# Engineering an antibody Fv against sulredoxin

The target was the probable sulredoxin of *Saccharolobus solfataricus*.

Target sequence: VWKRTISAKALEKAKSAAVKVEDKVVFIANIKGTLYAMDAVCSHARCILDQLDEEKLTVKCYCHQALFDLRSGKMLEPPYVAPDAPKEKLGLKTYQIRDNGGWIEVDV

Starting heavy (HC) and light (LC) variable domains, each numbered sequentially: VH: QVQLQQSGPRLVRPSQTLSLTCAISGDSVTSSLYDWNWIRQSPSRGLEWLGYTYYRGKWNNDYAVSVKSRITVNPDTSRNQFTLQLNSVTPEDTALYYCARFAPLGYFEYWGQGTLVTVSS VL: QSALTQPASVSGSPGQSITISCTGTSSDVRNLKFVSWYQQHPDKAPKVLLYYVNRRASGVSSRFSGSKSGNTASLTISGLQAEDQADYHCSSLTRSGYSVFGGGTKLTVL

The predicted pose of the binder on its target:
């Protein structure tokens, strides 16, 4: 179901944001006109993804620095407190995202 | 509406185990989005976070360094509640104890009513 | 001592604006990206006012606002009212995934 988040202009200015959508928190980004959306809550612990790398299309967790691919949600680097974590089981869900009439919507 | 209801004894003798329960209504302790915390408050230390339990494919815990050797926080999925056990208590553990649900974006949204626990002989 | 330092007390008159500060004193709580603020009336549990620096919790008056600069977060209460007299606590998620609280600030409405 498509849900409205923030304005397209707001996301363009901020480049990324963590937004609450019903009972989920979604990380959304606009990188050079391409929109991305994935779960914002780290799969390892309660912390939020916050550090976007526009060049590599990655997002890093605030707390333990786990690294995720923005396109696929796959965990690329495990949290530093659990270097042997099974990365293949710790990916995050991605979502469809669109600009609808100047508002960013996510299909949750 | 989410509510957290605390129960447990209010007087505990030194060296014994402090045990408190937090019952949840309007939400599930197995929620993959929230985590379940214990916090205490005393005049000398103010609010002090003690630890939490949460479900992310499995049950996980983390505890404040100050109590890590003595604390356990456990879920009880059949009763939709979670508990605090603090071993080997001293009068320094006398405090008003709260349970709380921690929400994404970093805040304690719902709190229990508080339980004043006195540790005294 | 506390990783978050707050003034012990502040005061103001009805109708005025007041600001309560919360300063991170260790590397684990600098930047203060995940700051939340709680109001606590006597004999009551804390109630969240703000989270994520400046987002208001449901039902919280727009008179409450938040900001941060460097390692200091601020809660501002505009249009001060008698019922705002309470203790105010800041909290932050640490970079280690723990939570910490400031020492609390007693607000007196004159």

All structures and changes in binding described here were computed, not measured.

## Around target Arg46 and Tyr62

The first variant carried isoleucine in place of HC Leu33, leucine in place of HC Phe102 and serine in place of LC Arg95. The original residues touched target Asp23, Arg46 and Tyr62, respectively. Judged against the template (the best design so far), the substitutions conferred diminished predicted binding. The complex could not be modelled reliably, leaving the cause unknown.

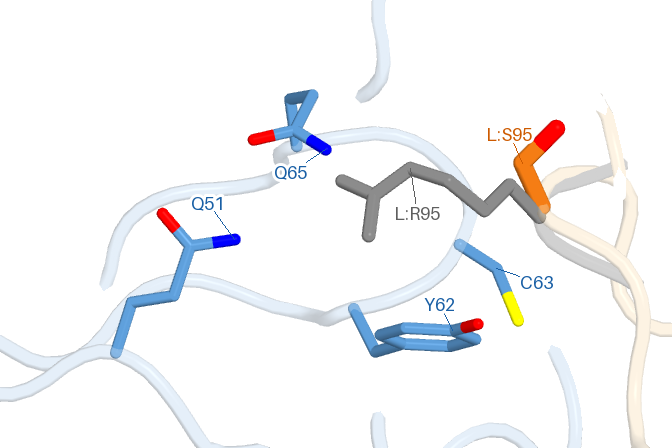
Serine in place of LC Arg95 near target Tyr62 and Cys63, with the old side chain gray, the new one orange and target residues blue. Dashes in these pictures mark polar contacts in a single prediction; the description keeps to bonds found in a majority of the models.

Next came serine in place of HC Asp35, lysine in place of HC Arg56 and histidine in place of LC Phe34. The aspartate had formed a salt bridge with target Arg46, the arginine had grazed the target's Val41–Arg46 loop, and the phenylalanine had rested against target Ile48 and Tyr62. Modelled with the target, this variant was seemingly a weaker binder. Its placement was too uncertain to interpret.

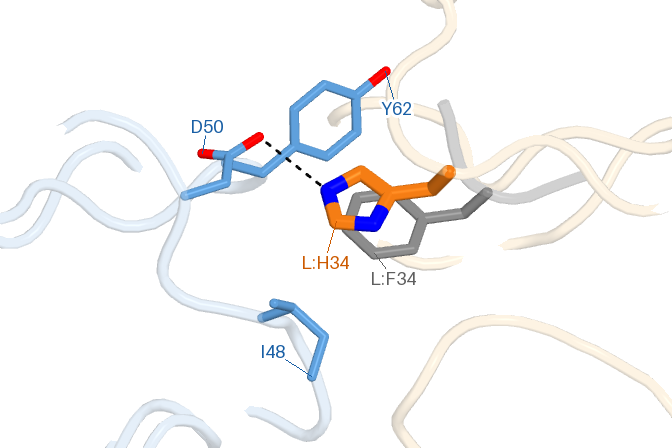
Histidine in place of LC Phe34, with target Ile48, Asp50 and Tyr62.

Lysine in place of HC Leu33 and histidine in place of HC Asp35 altered the partners of target Asp23 and Arg46, while phenylalanine in place of LC Leu93 altered a contact with target Cys47 and Cys63. This form was predicted to grip the target less tightly. No dependable structure emerged to explain why.

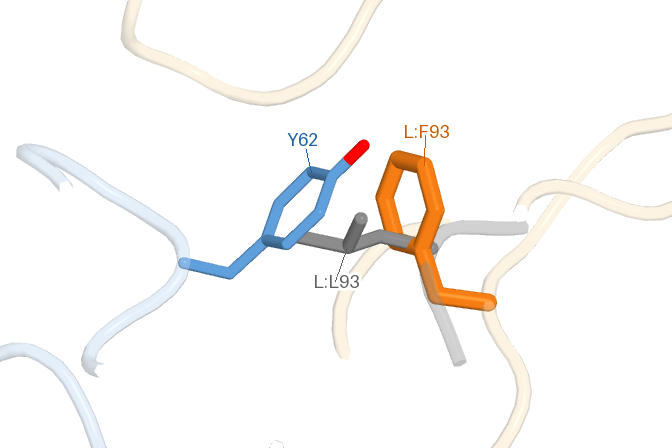
Phenylalanine in place of LC Leu93 near target Tyr62, with the old binder overlaid on the new pose.

Tryptophan in place of HC Asp35 and glutamine in place of HC Tyr52 changed neighbouring partners of target Arg46. In silico, the pair lowered affinity. The geometry was uncertain, but the bulky indole may have crowded the arginine, or the tyrosine ring may have been missed.

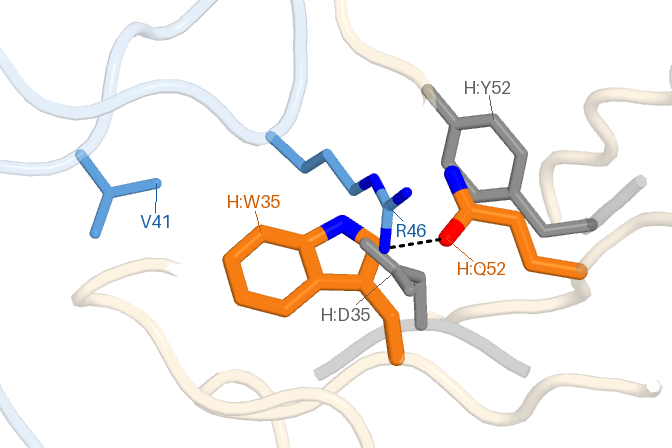
Tryptophan in place of HC Asp35 and glutamine in place of HC Tyr52, with target Val41 and Arg46.

Another variant combined threonine in place of HC Asp35, aspartate in place of HC Glu109 and serine in place of LC Arg95. The glutamate had no lasting contact, whereas the others held target Arg46 and Tyr62. Predicted affinity moved downward, with no trustworthy model to apportion the loss.

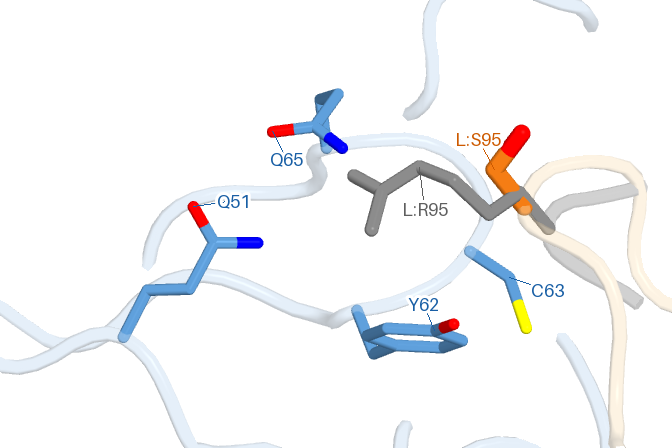
Serine in place of LC Arg95, with target Gln51, Tyr62, Cys63 and Gln65.

Serine in place of HC Asp35 and lysine in place of HC Arg56, both beside target Arg46, were then tried without any LC substitution. Interaction was predicted to be disfavoured. Although the contacts were unresolved, this pair evidently sufficed for a loss.

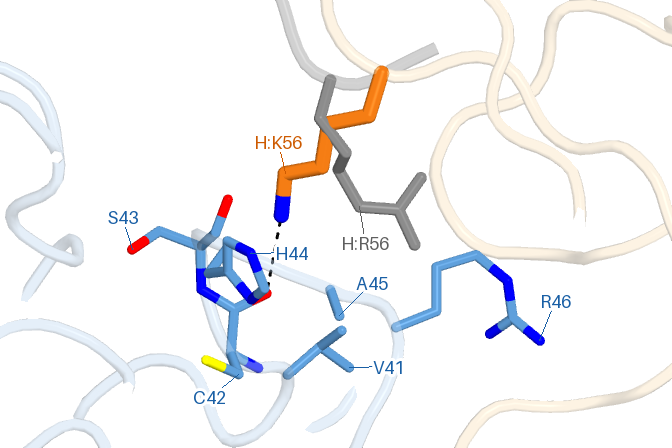
Lysine in place of HC Arg56, with target Val41 through Arg46.

## The target's Val41–Arg46 loop and its flanks

Lysine in place of HC Arg56 was next paired with glycine in place of HC Tyr107. The old residues had only brushed this loop and target Lys20, respectively. Judged against the template, the pair conferred slightly improved predicted binding, and the variant became the new template. The lysine hydrogen-bonded to the backbone of target Cys42, while the glycine made no persistent contact. Either substitution could have supplied the gain.

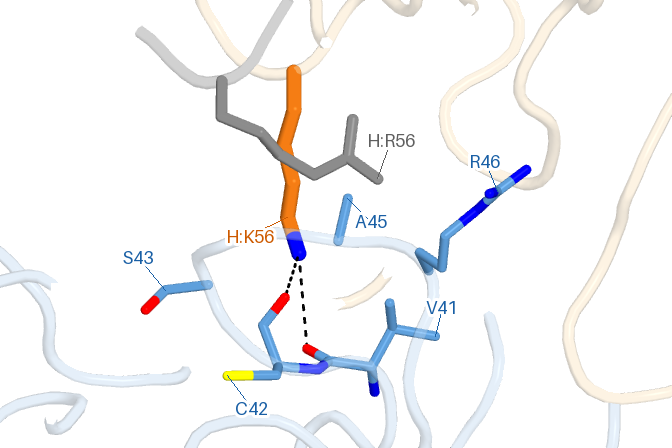
Lysine in place of HC Arg56, with target Val41, Cys42 and Ser43.

Serine in place of HC Asp35 and arginine in place of HC Lys56 changed the partners of target Arg46 and Cys42; proline in place of LC Ala57 changed a noncontacting position. The modelled variant was seemingly no different as a binder. The arginine bonded to target Asp39 and the backbone of target Val41 and Cys42, but target Arg46 lost its contacts with HC Asn37, HC Tyr52 and HC Phe102. Gains and losses may have cancelled.

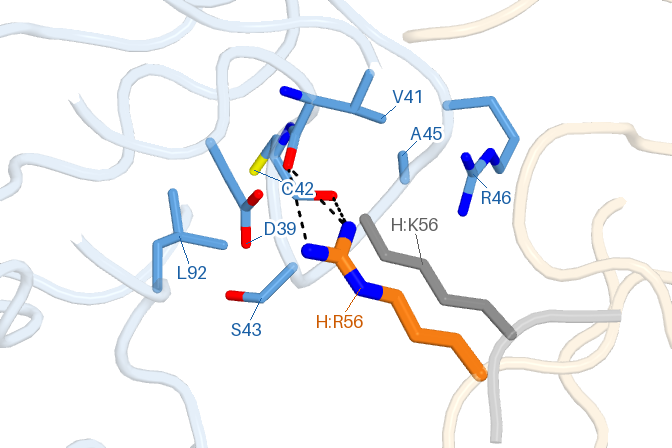
Arginine in place of HC Lys56, with target Asp39, Val41, Cys42 and Arg46.

Tyrosine in place of HC Ser32 and isoleucine in place of HC Phe108 replaced residues with no regular target partner. This form was expected to grip less tightly. The tyrosine hydrogen-bonded to target Asp23 and Lys24, but HC Asn37 and HC Tyr52 released target Arg46, and HC Lys56 released target Cys42. The new bonds perhaps did not repay that disturbance.

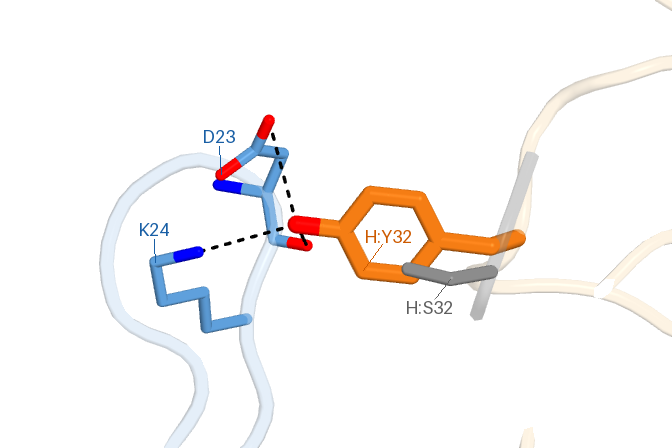
Tyrosine in place of HC Ser32, with target Asp23 and Lys24.

Histidine in place of LC Phe34 came with serine in place of LC Arg95. The phenylalanine had covered target Ile48 and Tyr62, while the arginine now only skimmed target Cys63, His64 and Tyr80. In silico, affinity was essentially unaltered, and the template was kept. The histidine lay against target Cys47, Ile48 and Cys63 and bonded to the isoleucine's backbone, possibly offsetting contacts lost elsewhere.

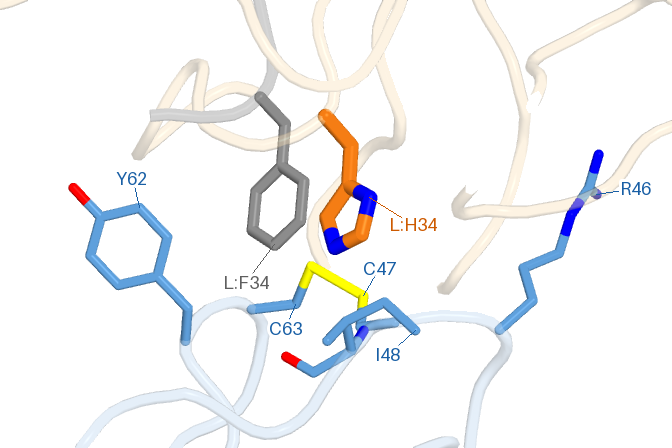
Histidine in place of LC Phe34, with target Cys47, Ile48, Tyr62 and Cys63.

The next variant had serine in place of HC Asp35, methionine in place of HC Tyr54 and arginine in place of HC Lys56. The tyrosine had lightly touched target His44 and Ala45; the others had bonded to target Arg46 and Cys42. Predicted affinity moved upward, and this became the template. Serine and methionine both nestled against target Arg46, while HC Arg56 bonded to the backbone of target Val41 and Cys42. Flexible methionine probably supported target Arg46 without drawing it from its other partners, making the salt bridge dispensable.

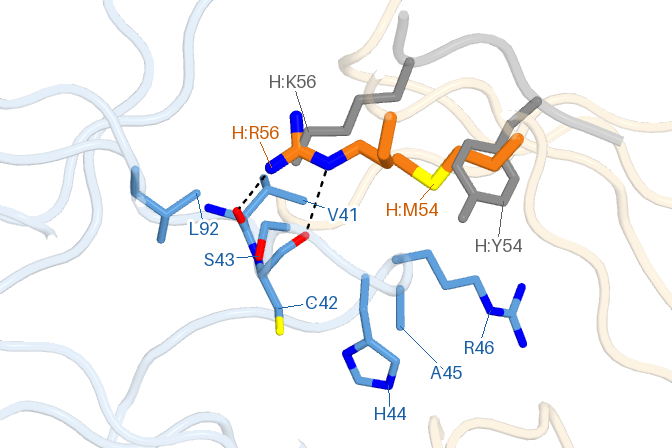
Arginine in place of HC Lys56 and methionine in place of HC Tyr54, with target Val41 through Arg46.

## Target Tyr62 and the pocket for target Arg46

Glycine in place of LC Asp28 and isoleucine in place of LC Arg95 changed a faint and a closer contact with target Tyr62. Interaction was predicted to be largely unaffected, so the template stood. Isoleucine also leaned on the tyrosine, suggesting that this contact needed no positive charge.

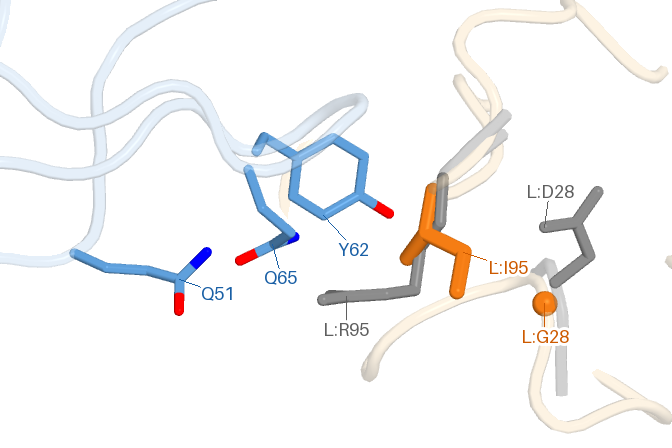
Isoleucine in place of LC Arg95 and glycine in place of LC Asp28, with target Gln51, Tyr62 and Gln65.

Glycine in place of HC Tyr52, leucine in place of HC Pro104 and glutamine in place of LC Lys33 altered the partners of target Arg46, Ile48 and Asp50, respectively. Judged against the template, they conferred diminished computed binding. Leucine reached target Val41, Cys47 and Ile48, but glycine and glutamine held nothing. Losing an aromatic wall and a salt bridge probably outweighed the added packing.

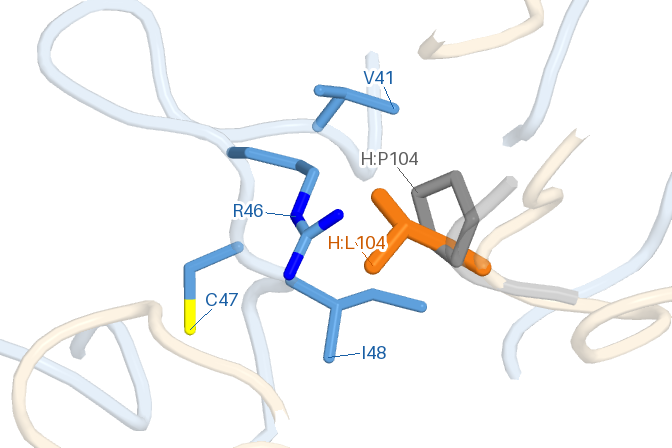
Leucine in place of HC Pro104, with target Val41, Cys47 and Ile48.

Tyrosine in place of HC Arg56, which bonded to the backbone of target Val41 and Cys42, accompanied isoleucine in place of LC Arg95, beside target Tyr62. The modelled variant was seemingly a weaker binder. The new tyrosine bonded only to target Val41, and HC Asn37 lost its bond to target Arg46. Since the isoleucine had been tolerated earlier, the likelier cause was losing arginine's branched set of hydrogen-bond donors at HC position 56.

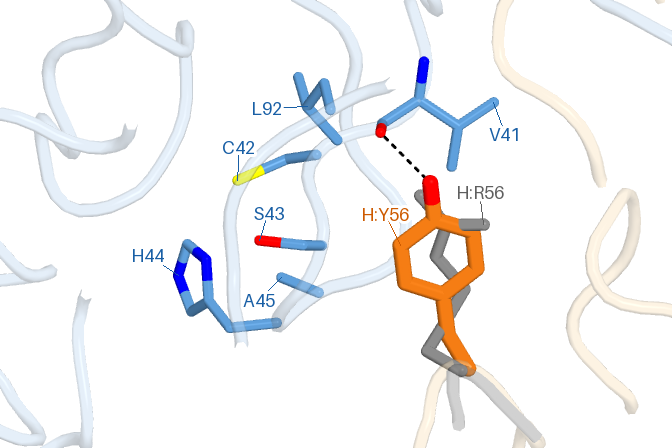
Tyrosine in place of HC Arg56, with target Val41, Cys42 and Ser43.

Tyrosine in place of HC Met54 and isoleucine in place of LC Arg95 changed contacts with target Arg46 and Tyr62. This form was predicted to grip less tightly. The restored ring met target Ala45 and Arg46 and bonded to the backbone of target His44, yet HC Asn37 and HC Tyr52 lost hold of the arginine. This strengthened the inference that methionine suited the pocket better.

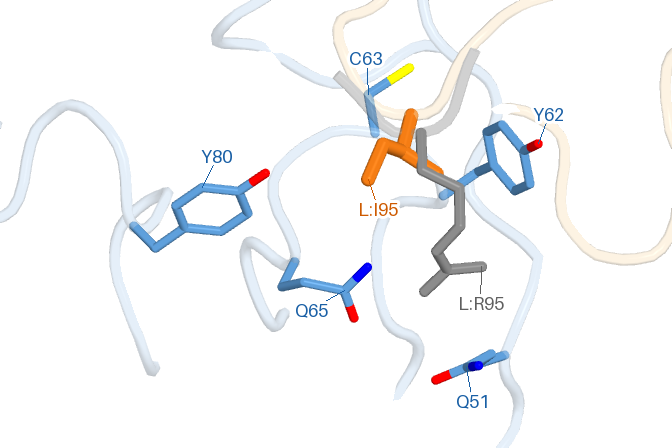
Isoleucine in place of LC Arg95, with target Tyr62, Cys63 and Tyr80.

Glutamine in place of HC Asn37 and tryptophan in place of HC Tyr52 enlarged partners of target Arg46, while tyrosine in place of LC Arg95 changed a partner of target Tyr62. In silico, the combination lowered affinity. Both new rings retained those contacts, but glutamine scarcely reached the arginine. Its extra methylene, or the larger ring nearby, may have spoiled the hydrogen-bond geometry.

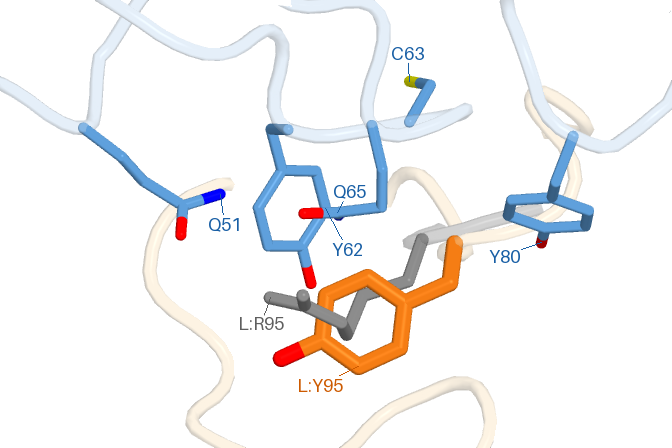
Tyrosine in place of LC Arg95, with target Tyr62, Cys63 and Tyr80.

## The target's Lys20–Val25 segment

Arginine in place of HC Leu33, which touched target Asp23 and Val25, was combined with isoleucine in place of LC Arg95, beside target Tyr62. Computed affinity moved downward. The new arginine contacted target Asp23 and Lys24 without forming a salt bridge, and neither it nor HC Leu105 now covered target Val25. Lost hydrophobic contact was a plausible cause.

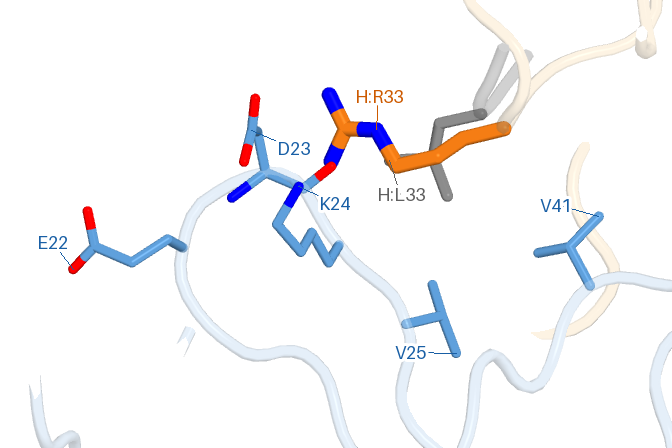
Arginine in place of HC Leu33, with target Asp23, Lys24 and Val25.

Glutamate in place of HC Gly107, which had no stable contact, was paired with methionine in place of LC Phe34, which touched target Ile48 and Tyr62. Interaction was predicted to be favoured, and both substitutions entered the template. Glutamate formed a salt bridge with target Lys20, while methionine, joined by LC Tyr52, lay against target Ile48. Charge pairing was a likely contributor, although neither substitution was tested alone.

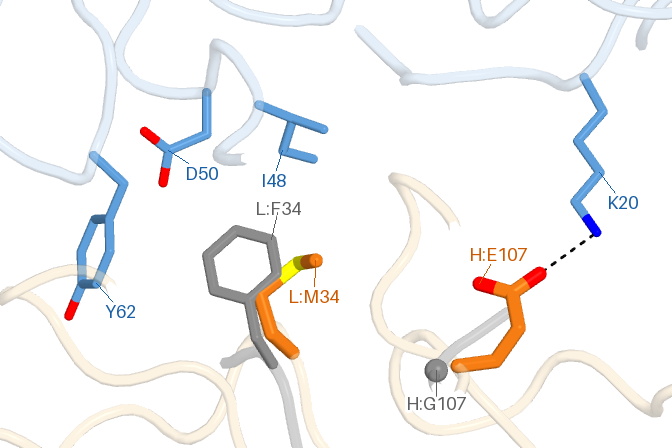
Methionine in place of LC Phe34 and glutamate in place of HC Gly107, with target Lys20, Ile48 and Tyr62.

Glutamate was then put in place of both HC Met54, which supported target Arg46, and framework residue LC Tyr51, which lay along target Lys20 and hydrogen-bonded to it. Judged against the template, the pair conferred diminished predicted binding. LC Glu51 formed a salt bridge with the lysine, but HC Glu54 hardly engaged the arginine, and HC Arg56 lost its bonds to the target backbone. Complementary charge apparently could not replace close packing.

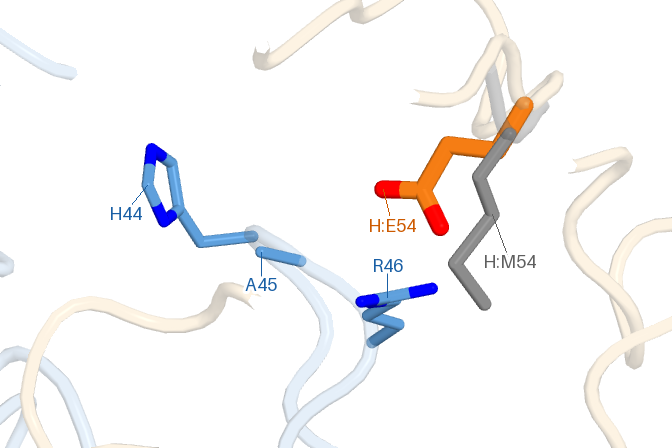
Glutamate in place of HC Met54, with target His44, Ala45 and Arg46.

## The whole interface

The best design carried serine in place of HC Asp35, methionine in place of HC Tyr54, glutamate in place of HC Tyr107 and methionine in place of LC Phe34. Its predicted binding was far better than that of the starting design, and its interface was modelled with moderate confidence.

Final sequences: VH: QVQLQQSGPRLVRPSQTLSLTCAISGDSVTSSLYSWNWIRQSPSRGLEWLGYTMYRGKWNNDYAVSVKSRITVNPDTSRNQFTLQLNSVTPEDTALYYCARFAPLGEFEYWGQGTLVTVSS VL: QSALTQPASVSGSPGQSITISCTGTSSDVRNLKMVSWYQQHPDKAPKVLLYYVNRRASGVSSRFSGSKSGNTASLTISGLQAEDQADYHCSSLTRSGYSVFGGGTKLTVL

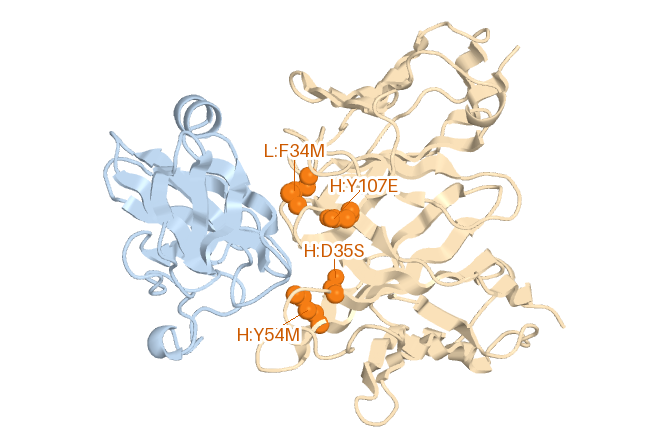
The final complex, with the target pale blue, the binder pale orange and side chains that differ from the start as orange spheres.

The predictions favoured a close-fitting pocket for target Arg46: aromatic walls at HC Tyr52 and HC Phe102, flexible HC Met54, and short hydrogen-bonding side chains at HC Ser35, HC Asn37 and LC Ser99. HC Ser35 fared best alongside HC Met54 and HC Arg56, the latter holding the neighbouring target backbone.

Around this pocket, they favoured nonpolar contact from HC Pro104 and HC Leu105 to target Val25, from LC Met34 to target Ile48, and from LC Leu93 to target Cys47 and Cys63. Opposite charges paired HC Glu107 with target Lys20 and LC Lys33 with target Asp50, while LC position 95 appeared more permissive.

Because substitutions always came in groups, these individual roles remained inferences. On balance, the predictions argued against enlarging or removing the pocket's walls, trading packed side chains for charge alone, and gaining peripheral hydrogen bonds at the expense of the hold on target Arg46.